Target, an RNA-binding protein from Actinomycetes: MNDYSWPAHGDRLAERAAQCWPDTLSTLPIGSRVTGEVIGRRRFGVFVRINEAPGAMGLAELTSMPRDATLPAVGTAVQGTVIEHAAHNHQVRLRLLPR

Starting design, a 94-residue minibinder: SEAAEKLLRLVRAAKGVVGSPEDKKAMERVVQIYGKDRSKFTDYDWEEIEELAEKMDEADMEHFIKALEKQDDAEGNAAAEVVRSVLDDAIAAQ

Modelled complex:
């Protein structure tokens, strides 16, 4: 099944991520382990609500996954490591742990 | 730059196997997107890659996937997986 969706209320989430950005940088340094839930799924990656920083927008891109990796479905509980702070769009980039 | 040179080599390799002028132009655009500074790469750039792939002939998509995978780097492999996802959906819809 090829269900792709942007996160619900994506504009509000993006605005909140921008507002929370300094807090996010402080709370989620590179290397941090996080838990969350997939809230959007695109061909290029999955968007993640991060439990440890609910105002942040997480994104686990294909560029951080093994070749031929299967992207988890919306609603899936995930764990990951923070690998990058994308300041230009206020995203926390994640590498998901295997399950 | 090194990124630009890599992208030009990819475009030249792909031109030898892609049939339509429209699909060659789409491939060149995807390659230009991958040459962007990663610090400025956005979700809309990914969406544009998907849209360009959706307009390609299936045989041209297959050749493009192979050319992207031949670069053997994370960005090329990710782009190849996006194009493969489009191809697989097109095949499944038949």
């Amino acid at each position: 099944m090829n269900d792709y969706s942007w996160p619900a209320h994506g504009d509000r989430l993006a605005e909140r991520a921008a507002q929370c950005w300094p807090d996010t940088l402080s709370t989620l340094p590179i290397g941090s382990r996080v838990t969350g839930e997939v809230i959007g799924r695109r061909r290029f990656g999955v968007f993640v609500r991060i439990n440890e920083a609910p105002g942040a927008m997480g994104l686990a891109e294909l560029t951080s996954m093994p070749r031929d990796a299967t992207l988890p479905a919306v609603g899936t509980a995930v764990q990951g490591t923070v690998i990058e702070h994308a300041a230009h769009n206020h995203q926390v980039r994640l590498r998901l742990l295997p399950r | 730059s090194e990124a630009a040179e890599k992208l030009l080599r990819l475009v030249r390799a792909a031109k030898g196997v892609v049939g339509s002028p429209e699909d060659k132009k789409a491939m060149e655009r995807v390659v230009q997107i991958y040459g962007k500074d990663r610090s400025k790469f956005t979700d809309y750039d990914w969406e544009e890659i998907e849209e360009l792939a959706e307009k390609m002939d299936e045989a041209d998509m297959e050749h493009f996937i192979k050319a992207l995978e031949k670069q053997d780097d994370a960005e090329g492999n990710a782009a190849a997986e996006v194009v493969r996802s489009v191809l697989d959906d097109a095949i499944a819809a038949q």

The site on the target spans strands and loops. It offers positive charge at Arg42, Arg43 and Arg67, aromatic surface at Tyr4, Trp6, Phe44 and Phe47, and further polar groups at Glu61, His88 and Gln91. The binder meets it mainly with helices 3 and 5 and the loop before helix 3. All structures and binding effects described here, however reasonable they seem, are computed rather than measured.

Each variant carries one or more mutations in the binder and is compared with the reference, the best design so far, which is initially the starting design.

What happens with alanine in place of Glu50, in helix 3?

Prediction: The modelled interaction gets much weaker. Glu50 forms a salt bridge with the target's Arg42 and rests against its Arg43. Alanine has neither the charge nor the reach for this, and the variant finds no reliable position on the target.

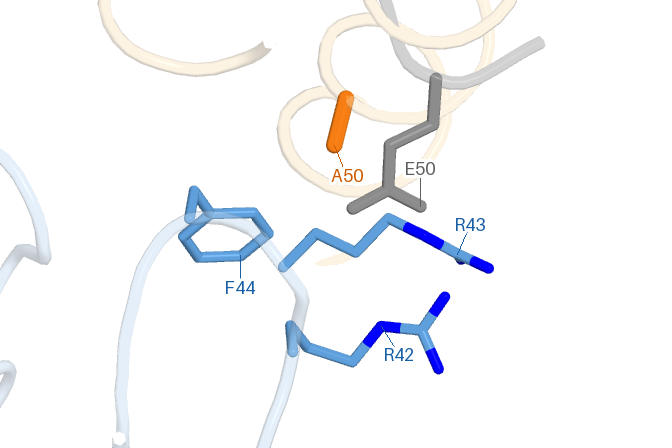
Alanine (orange) in place of the binder's Glu50 (gray), with target residues Arg42, Arg43 and Phe44 in blue. In every panel, a dashed line is a polar contact in that particular model; some don't hold up in repeat predictions, and the text doesn't count them.

How does glutamine in place of Glu50 fare?

Prediction: It underperforms badly in silico, and its binding mode is uncertain. Glutamine is about as long as glutamate but cannot form a salt bridge with the target's Arg42, which suggests that the negative charge matters.

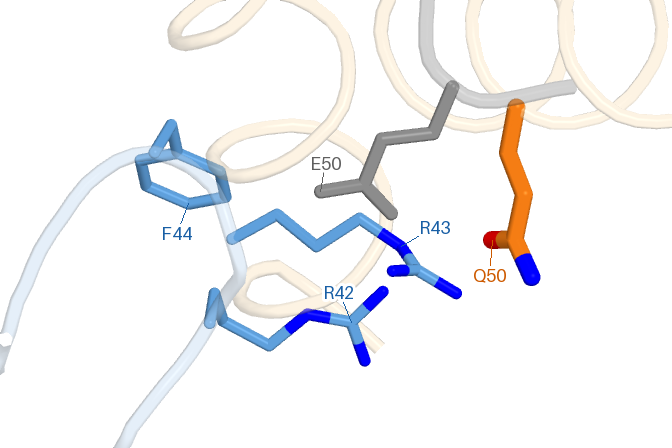
Glutamine in place of Glu50, overlaid on the reference pose beside target Arg42, Arg43 and Phe44.

What about asparagine in place of Phe41, in the loop before helix 3?

Prediction: The calculation disfavors it and gives no dependable placement. Phe41 hydrogen-bonds to the target's His88 through the backbone, so the contact does not explain the loss. The ring may help shape the loop.

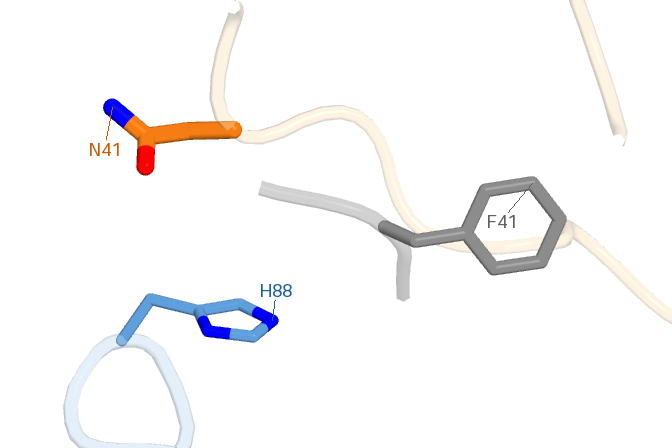
Asparagine in place of Phe41, overlaid on the reference pose near target His88.

What does tryptophan in place of Glu50 do?

Prediction: It is strongly disfavored, with no settled pose. A bulky, neutral ring replaces the partner of the target's Arg42, and any stacking it might offer the arginines apparently cannot compensate.

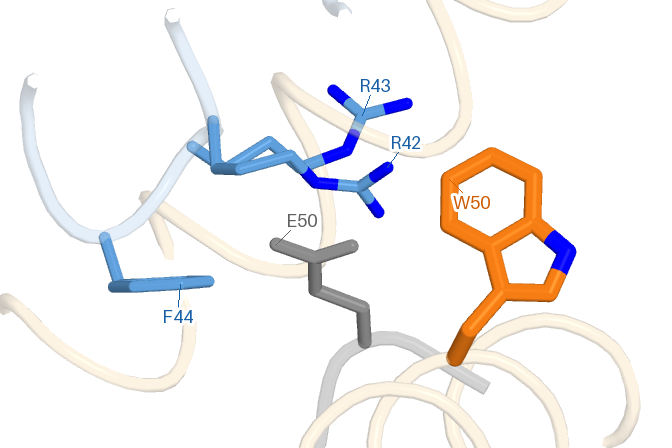
Tryptophan in place of Glu50, overlaid on the reference pose with target Arg42, Arg43 and Phe44.

What if leucine in place of Phe41 is paired with tyrosine in place of Val82, in helix 5?

Prediction: The pair underperforms by a wide margin and cannot be placed reliably. In the reference, Phe41 has its backbone bond to target His88, and Val82 nestles against target Arg43 and Phe44. Tyrosine may crowd that spot, or leucine may unsettle the loop, but their effects cannot be separated.

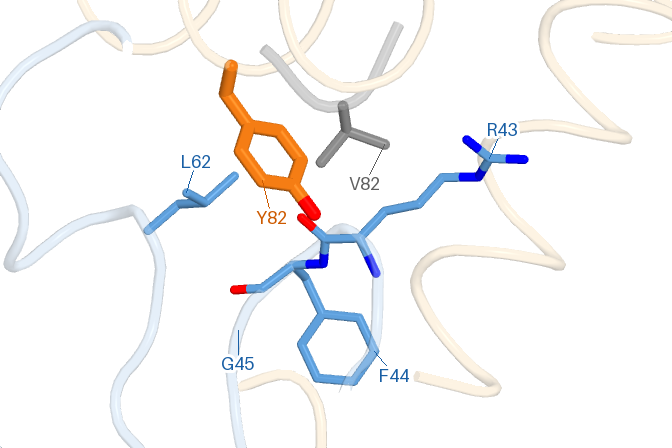
Tyrosine in place of Val82, overlaid on the reference pose among target Arg43, Phe44, Gly45 and Leu62.

Does aspartate in place of Glu75, in helix 5, make a difference?

Prediction: The modelled interaction becomes far weaker, and the pose is uncertain. Glu75 has no lasting contact with the target, and aspartate is just one carbon shorter with the same charge. The contacts leave this result unexplained.

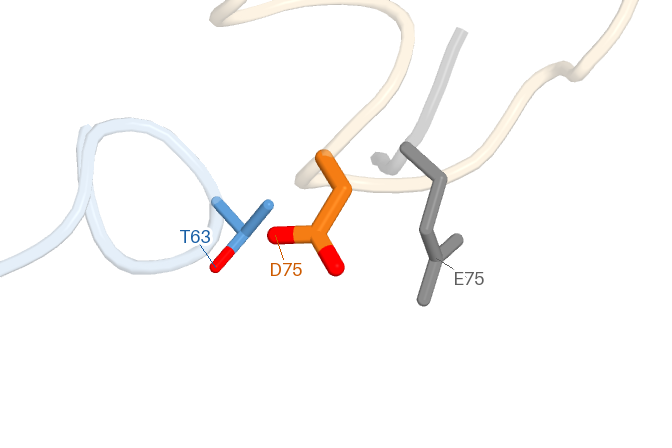
Aspartate in place of Glu75, overlaid on the reference pose near target Thr63.

What follows from arginine in place of Asp43, in helix 3?

Prediction: The calculation strongly disfavors it and finds no clear binding mode. The binder's Asp43 lies against target Trp6, Phe44 and Phe47 and hydrogen-bonds to target Gln91. Arginine reverses the charge and is probably too long for this niche.

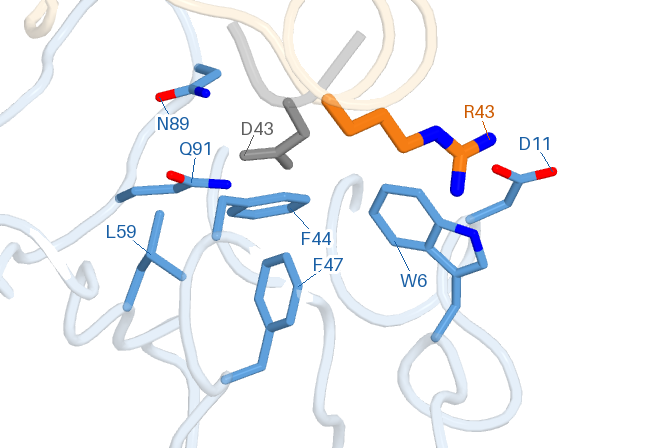
Arginine in place of Asp43, with target residues including Trp6, Phe44, Phe47 and Gln91.

How do histidine in place of Ser39, in the loop, and tryptophan in place of Ser85, in helix 5, fare together?

Prediction: They underperform severely in silico, leaving the pose in doubt. Ser39 makes a backbone hydrogen bond to target His88. Ser85 hydrogen-bonds to target Tyr4 and Arg43, and also meets that arginine through packing and a backbone bond. Tryptophan seems ill suited to such a close polar network, though either mutation could be responsible.

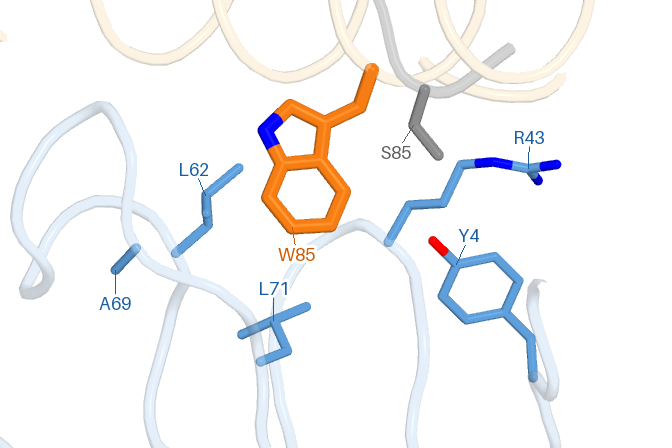
Tryptophan in place of Ser85, with target Tyr4, Arg43, Leu62, Ala69 and Leu71.

And phenylalanine in place of Ser39, on its own?

Prediction: This variant is heavily disfavored, with no trustworthy placement. The backbone bond to target His88 does not itself require serine, so the cause is unclear. The loop may have trouble accommodating a large ring.

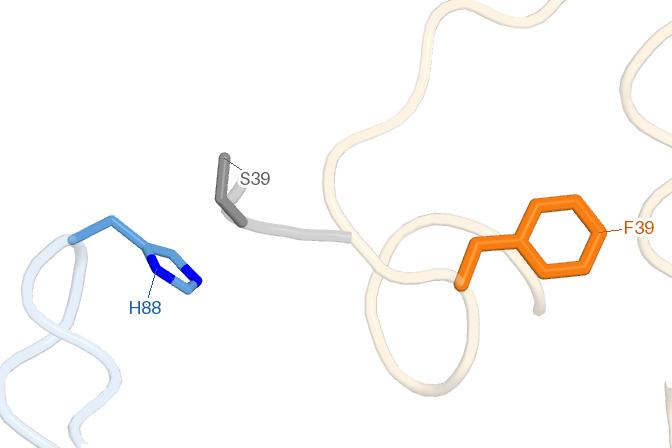
Phenylalanine in place of Ser39, overlaid on the reference pose beside target His88.

What is the effect of glutamine in place of Glu81, in helix 5?

Prediction: The modelled interaction gets stronger. Glu81 sits near another negative charge, the target's Asp68, whereas neutral Gln81 lies against target Leu62. Relief of that repulsion is a likely reason. The binder's Glu50 also gains a salt bridge with target Arg43. This variant becomes the reference.

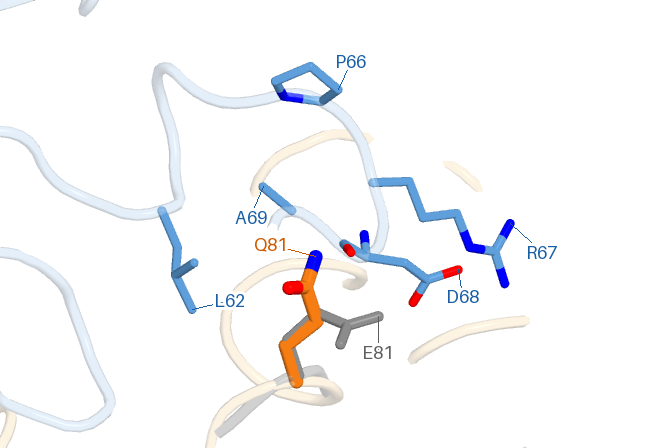
Glutamine in place of Glu81, with target residues including Leu62, Arg67 and Asp68.

What happens with aspartate in place of Phe41?

Prediction: It falls far below the new reference in silico. The backbone bond to target His88 dwindles to a glancing contact, and the binder shifts. Its Arg38 loses a salt bridge with target Glu61, and its Asp43 leaves target Trp6. Arg38 also moves away from the like-charged target Arg93, evidently too little to compensate. This supports the idea that Phe41 helps position the loop.

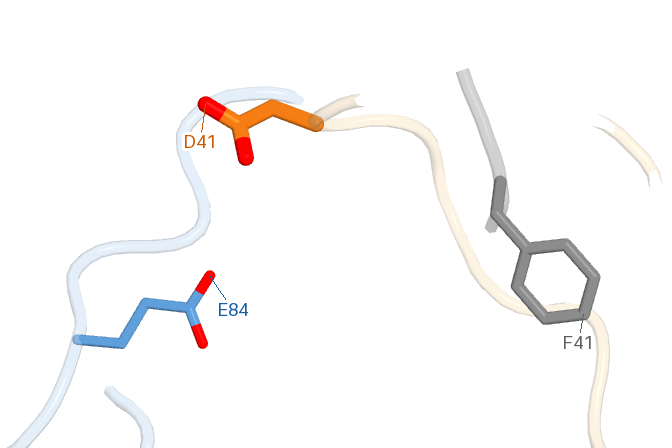
Aspartate in place of Phe41, with the reference binder overlaid on the new pose and target Glu84 shown.

How does isoleucine in place of Glu50 compare?

Prediction: The modelled interaction weakens sharply, and no convincing pose emerges. Glu50 now pairs with both Arg42 and Arg43 of the target, and a branched hydrocarbon can form neither salt bridge.

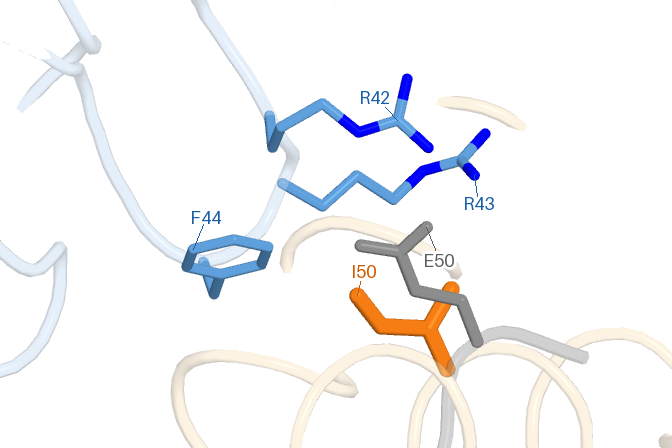
Isoleucine in place of Glu50, beside target Arg42, Arg43 and Phe44.

What about tyrosine in place of Glu75?

Prediction: It outperforms the reference by a wide margin in silico. Where glutamate has no stable partner, tyrosine rests against the target's Thr63. The ring probably enlarges the buried surface in a way that neither acidic side chain does. Tyr75 joins Gln81 in the reference.

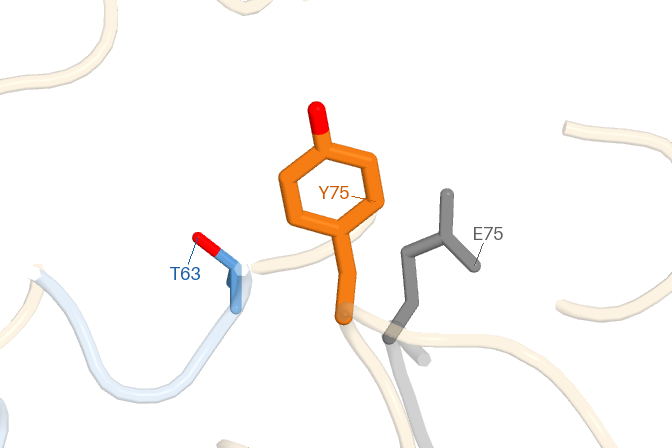
Tyrosine in place of Glu75, beside target Thr63.

What does tryptophan in place of Asp43 do?

Prediction: The calculation strongly disfavors it. Tryptophan still touches target Trp6 and Phe44 but loses the contact with target Phe47 and the hydrogen bond to target Gln91. Together with the arginine result, this suggests a need for a small polar side chain despite the aromatic surroundings.

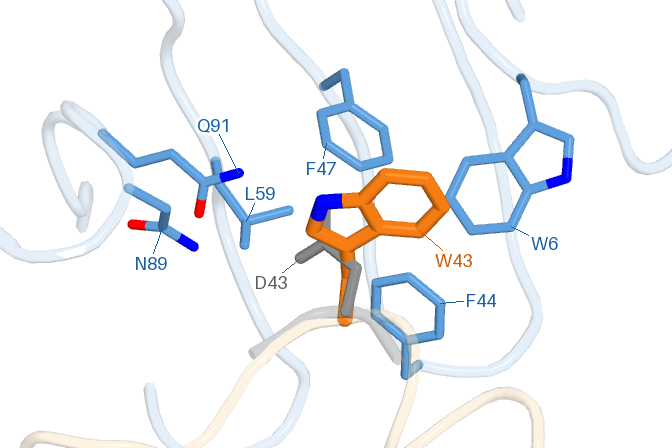
Tryptophan in place of Asp43, with target residues including Trp6, Phe44, Phe47 and Gln91.

How does tyrosine in place of Asp89, in helix 5, fare?

Prediction: The modelled interaction gets weaker. Asp89 forms a salt bridge with the target's Arg43, which tyrosine only grazes. The binder's Trp46 and Glu47 gain packing against target Glu61 and Trp6, respectively, but the lost charge pair appears to count for more.

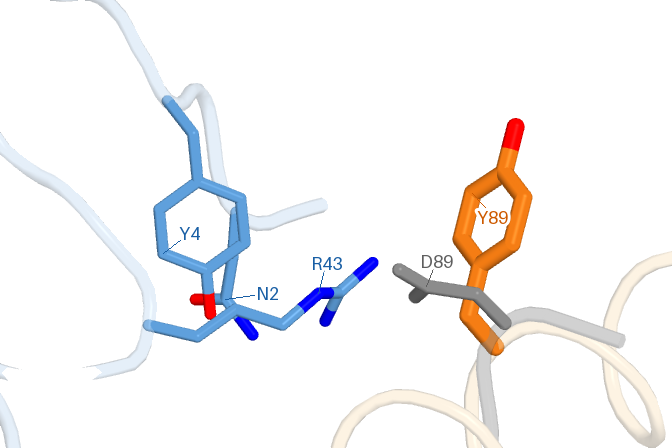
Tyrosine in place of Asp89, with target Asn2, Tyr4 and Arg43.

Does aspartate in place of Glu50 make a difference?

Prediction: It underperforms greatly in silico. Aspartate keeps the salt bridges with target Arg42 and Arg43 but no longer lies against the latter, and the binder's Ser85 loses its backbone bond to that same arginine. The binder's Glu47 does gain contact with target Trp6. Charge alone seems insufficient here, with glutamate's extra carbon also needed for the fit.

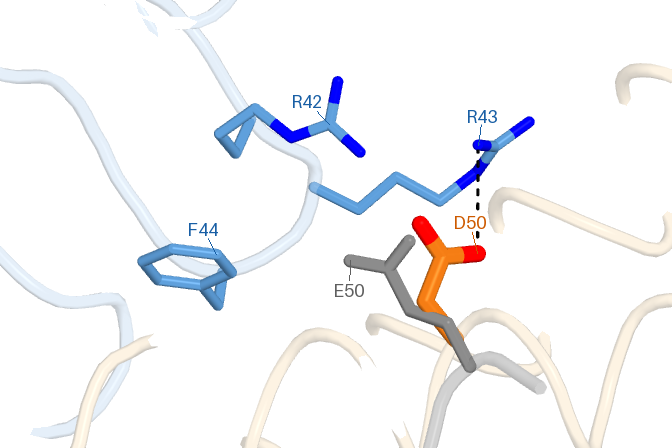
Aspartate in place of Glu50, beside target Arg42, Arg43 and Phe44.

What if serine in place of Asp23, in helix 2, is paired with methionine in place of Gln81?

Prediction: The calculation favors the pair. Position 23 has no persistent target contact before or after. Met81 keeps the contact with target Leu62 and adds one with target Arg67, while the binder's Trp46 and Glu47 gain packing against target Thr63 and Trp6, respectively. A flexible, nonpolar methionine plausibly suits the leucine and the arginine's carbon chain, but neither mutation can be credited alone. Both pass into the reference.

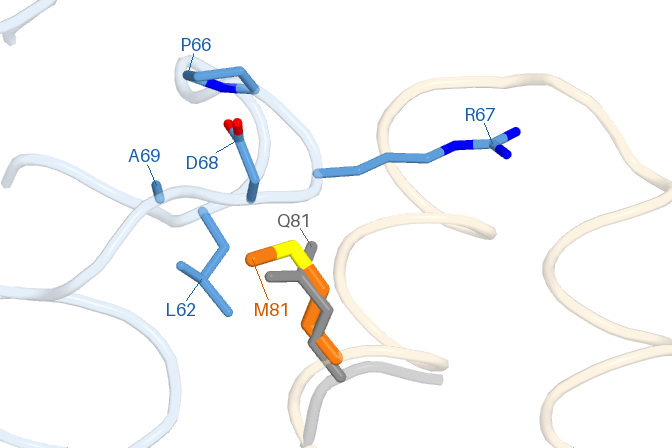
Methionine in place of Gln81, with target residues including Leu62, Pro66 and Arg67.

What comes of histidine in place of Trp46, in helix 3, together with phenylalanine in place of Ser85?

Prediction: A much weaker modelled interaction results. Histidine preserves tryptophan's contact with target Phe44 and hydrogen bond to target Glu61, but loses target Thr63. Phenylalanine lies against target Arg43 and Leu71, giving up serine's hydrogen bonds to target Tyr4 and Arg43. Elsewhere, the binder's Glu54 gains a salt bridge with target Arg43, and its Asn77 loses packing against target Arg67. The missing hydrogen bonds and the smaller ring at 46 may both contribute.

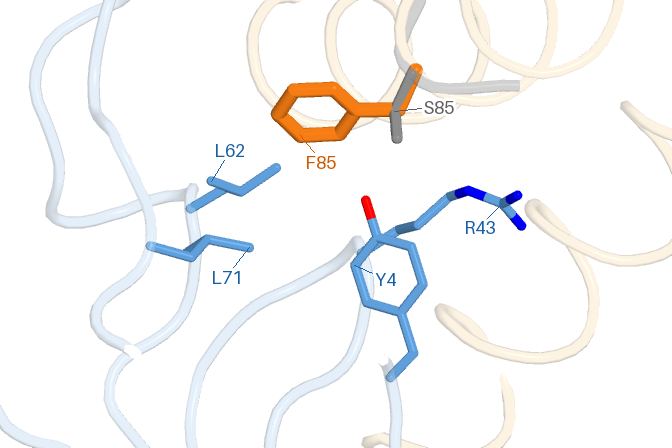
Phenylalanine in place of Ser85, with target Tyr4, Arg43, Leu62 and Leu71.

What is the effect of tryptophan in place of Met81?

Prediction: It underperforms the reference in silico. Tryptophan stays against target Leu62 but trades target Arg67 for target Ala69, and the binder's Asn77 loses its hydrogen bond to that arginine. The rigid ring probably fits this target loop less well than methionine, which is retained.

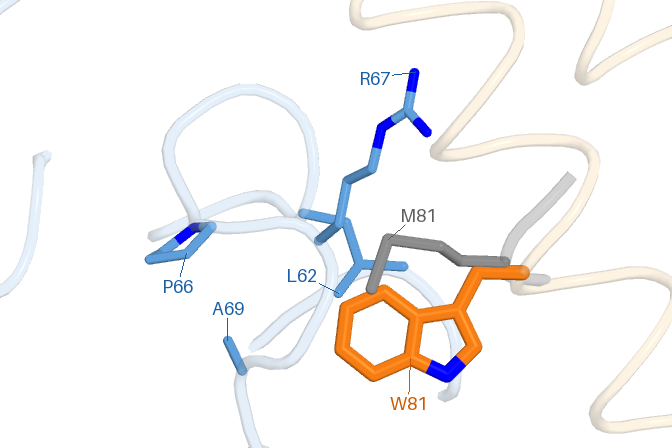
Tryptophan in place of Met81, with target Leu62, Pro66, Arg67 and Ala69.

The best design overall has serine in place of Asp23, tyrosine in place of Glu75 and methionine in place of Glu81. It far outperforms the starting design in silico, and its interface is predicted with confidence.

Its sequence: SEAAEKLLRLVRAAKGVVGSPESKKAMERVVQIYGKDRSKFTDYDWEEIEELAEKMDEADMEHFIKALEKQDDAYGNAAAMVVRSVLDDAIAAQ

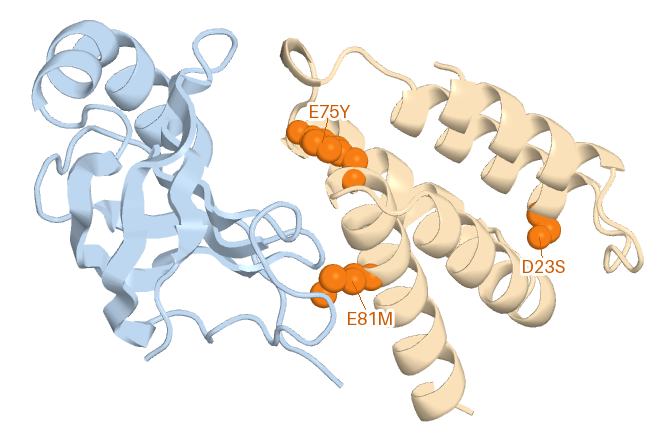
The whole final complex, with the target in pale blue, the binder in pale orange and the side chains that differ from the start as orange spheres.

What, then, does this target want from a binder?

The predictions favor acidic and small polar groups around the target's Arg42 and Arg43. Binder position 50 calls for glutamate, apparently for both charge and length, since alanine, glutamine, tryptophan, isoleucine and even aspartate are strongly disfavored. Aspartate is preferred to tyrosine at 89. The binder's Val82 and Ser85 also sit against target Arg43, and large rings there are disfavored, although they appear only alongside other mutations.

At the target's aromatic patch, the calculations favor aspartate at binder position 43 over arginine or tryptophan. The best design also keeps Trp46, which combines packing with a hydrogen bond to target Glu61. The binder's Ser39 and Phe41 seem best left alone, even though their bonds to target His88 involve the backbone.

The predicted gains center on helix 5, with a tyrosine at 75 against target Thr63 and an uncharged, flexible side chain at 81 against target Leu62. What the predictions advise against there is an acid at either position, or a ring as large as tryptophan at 81.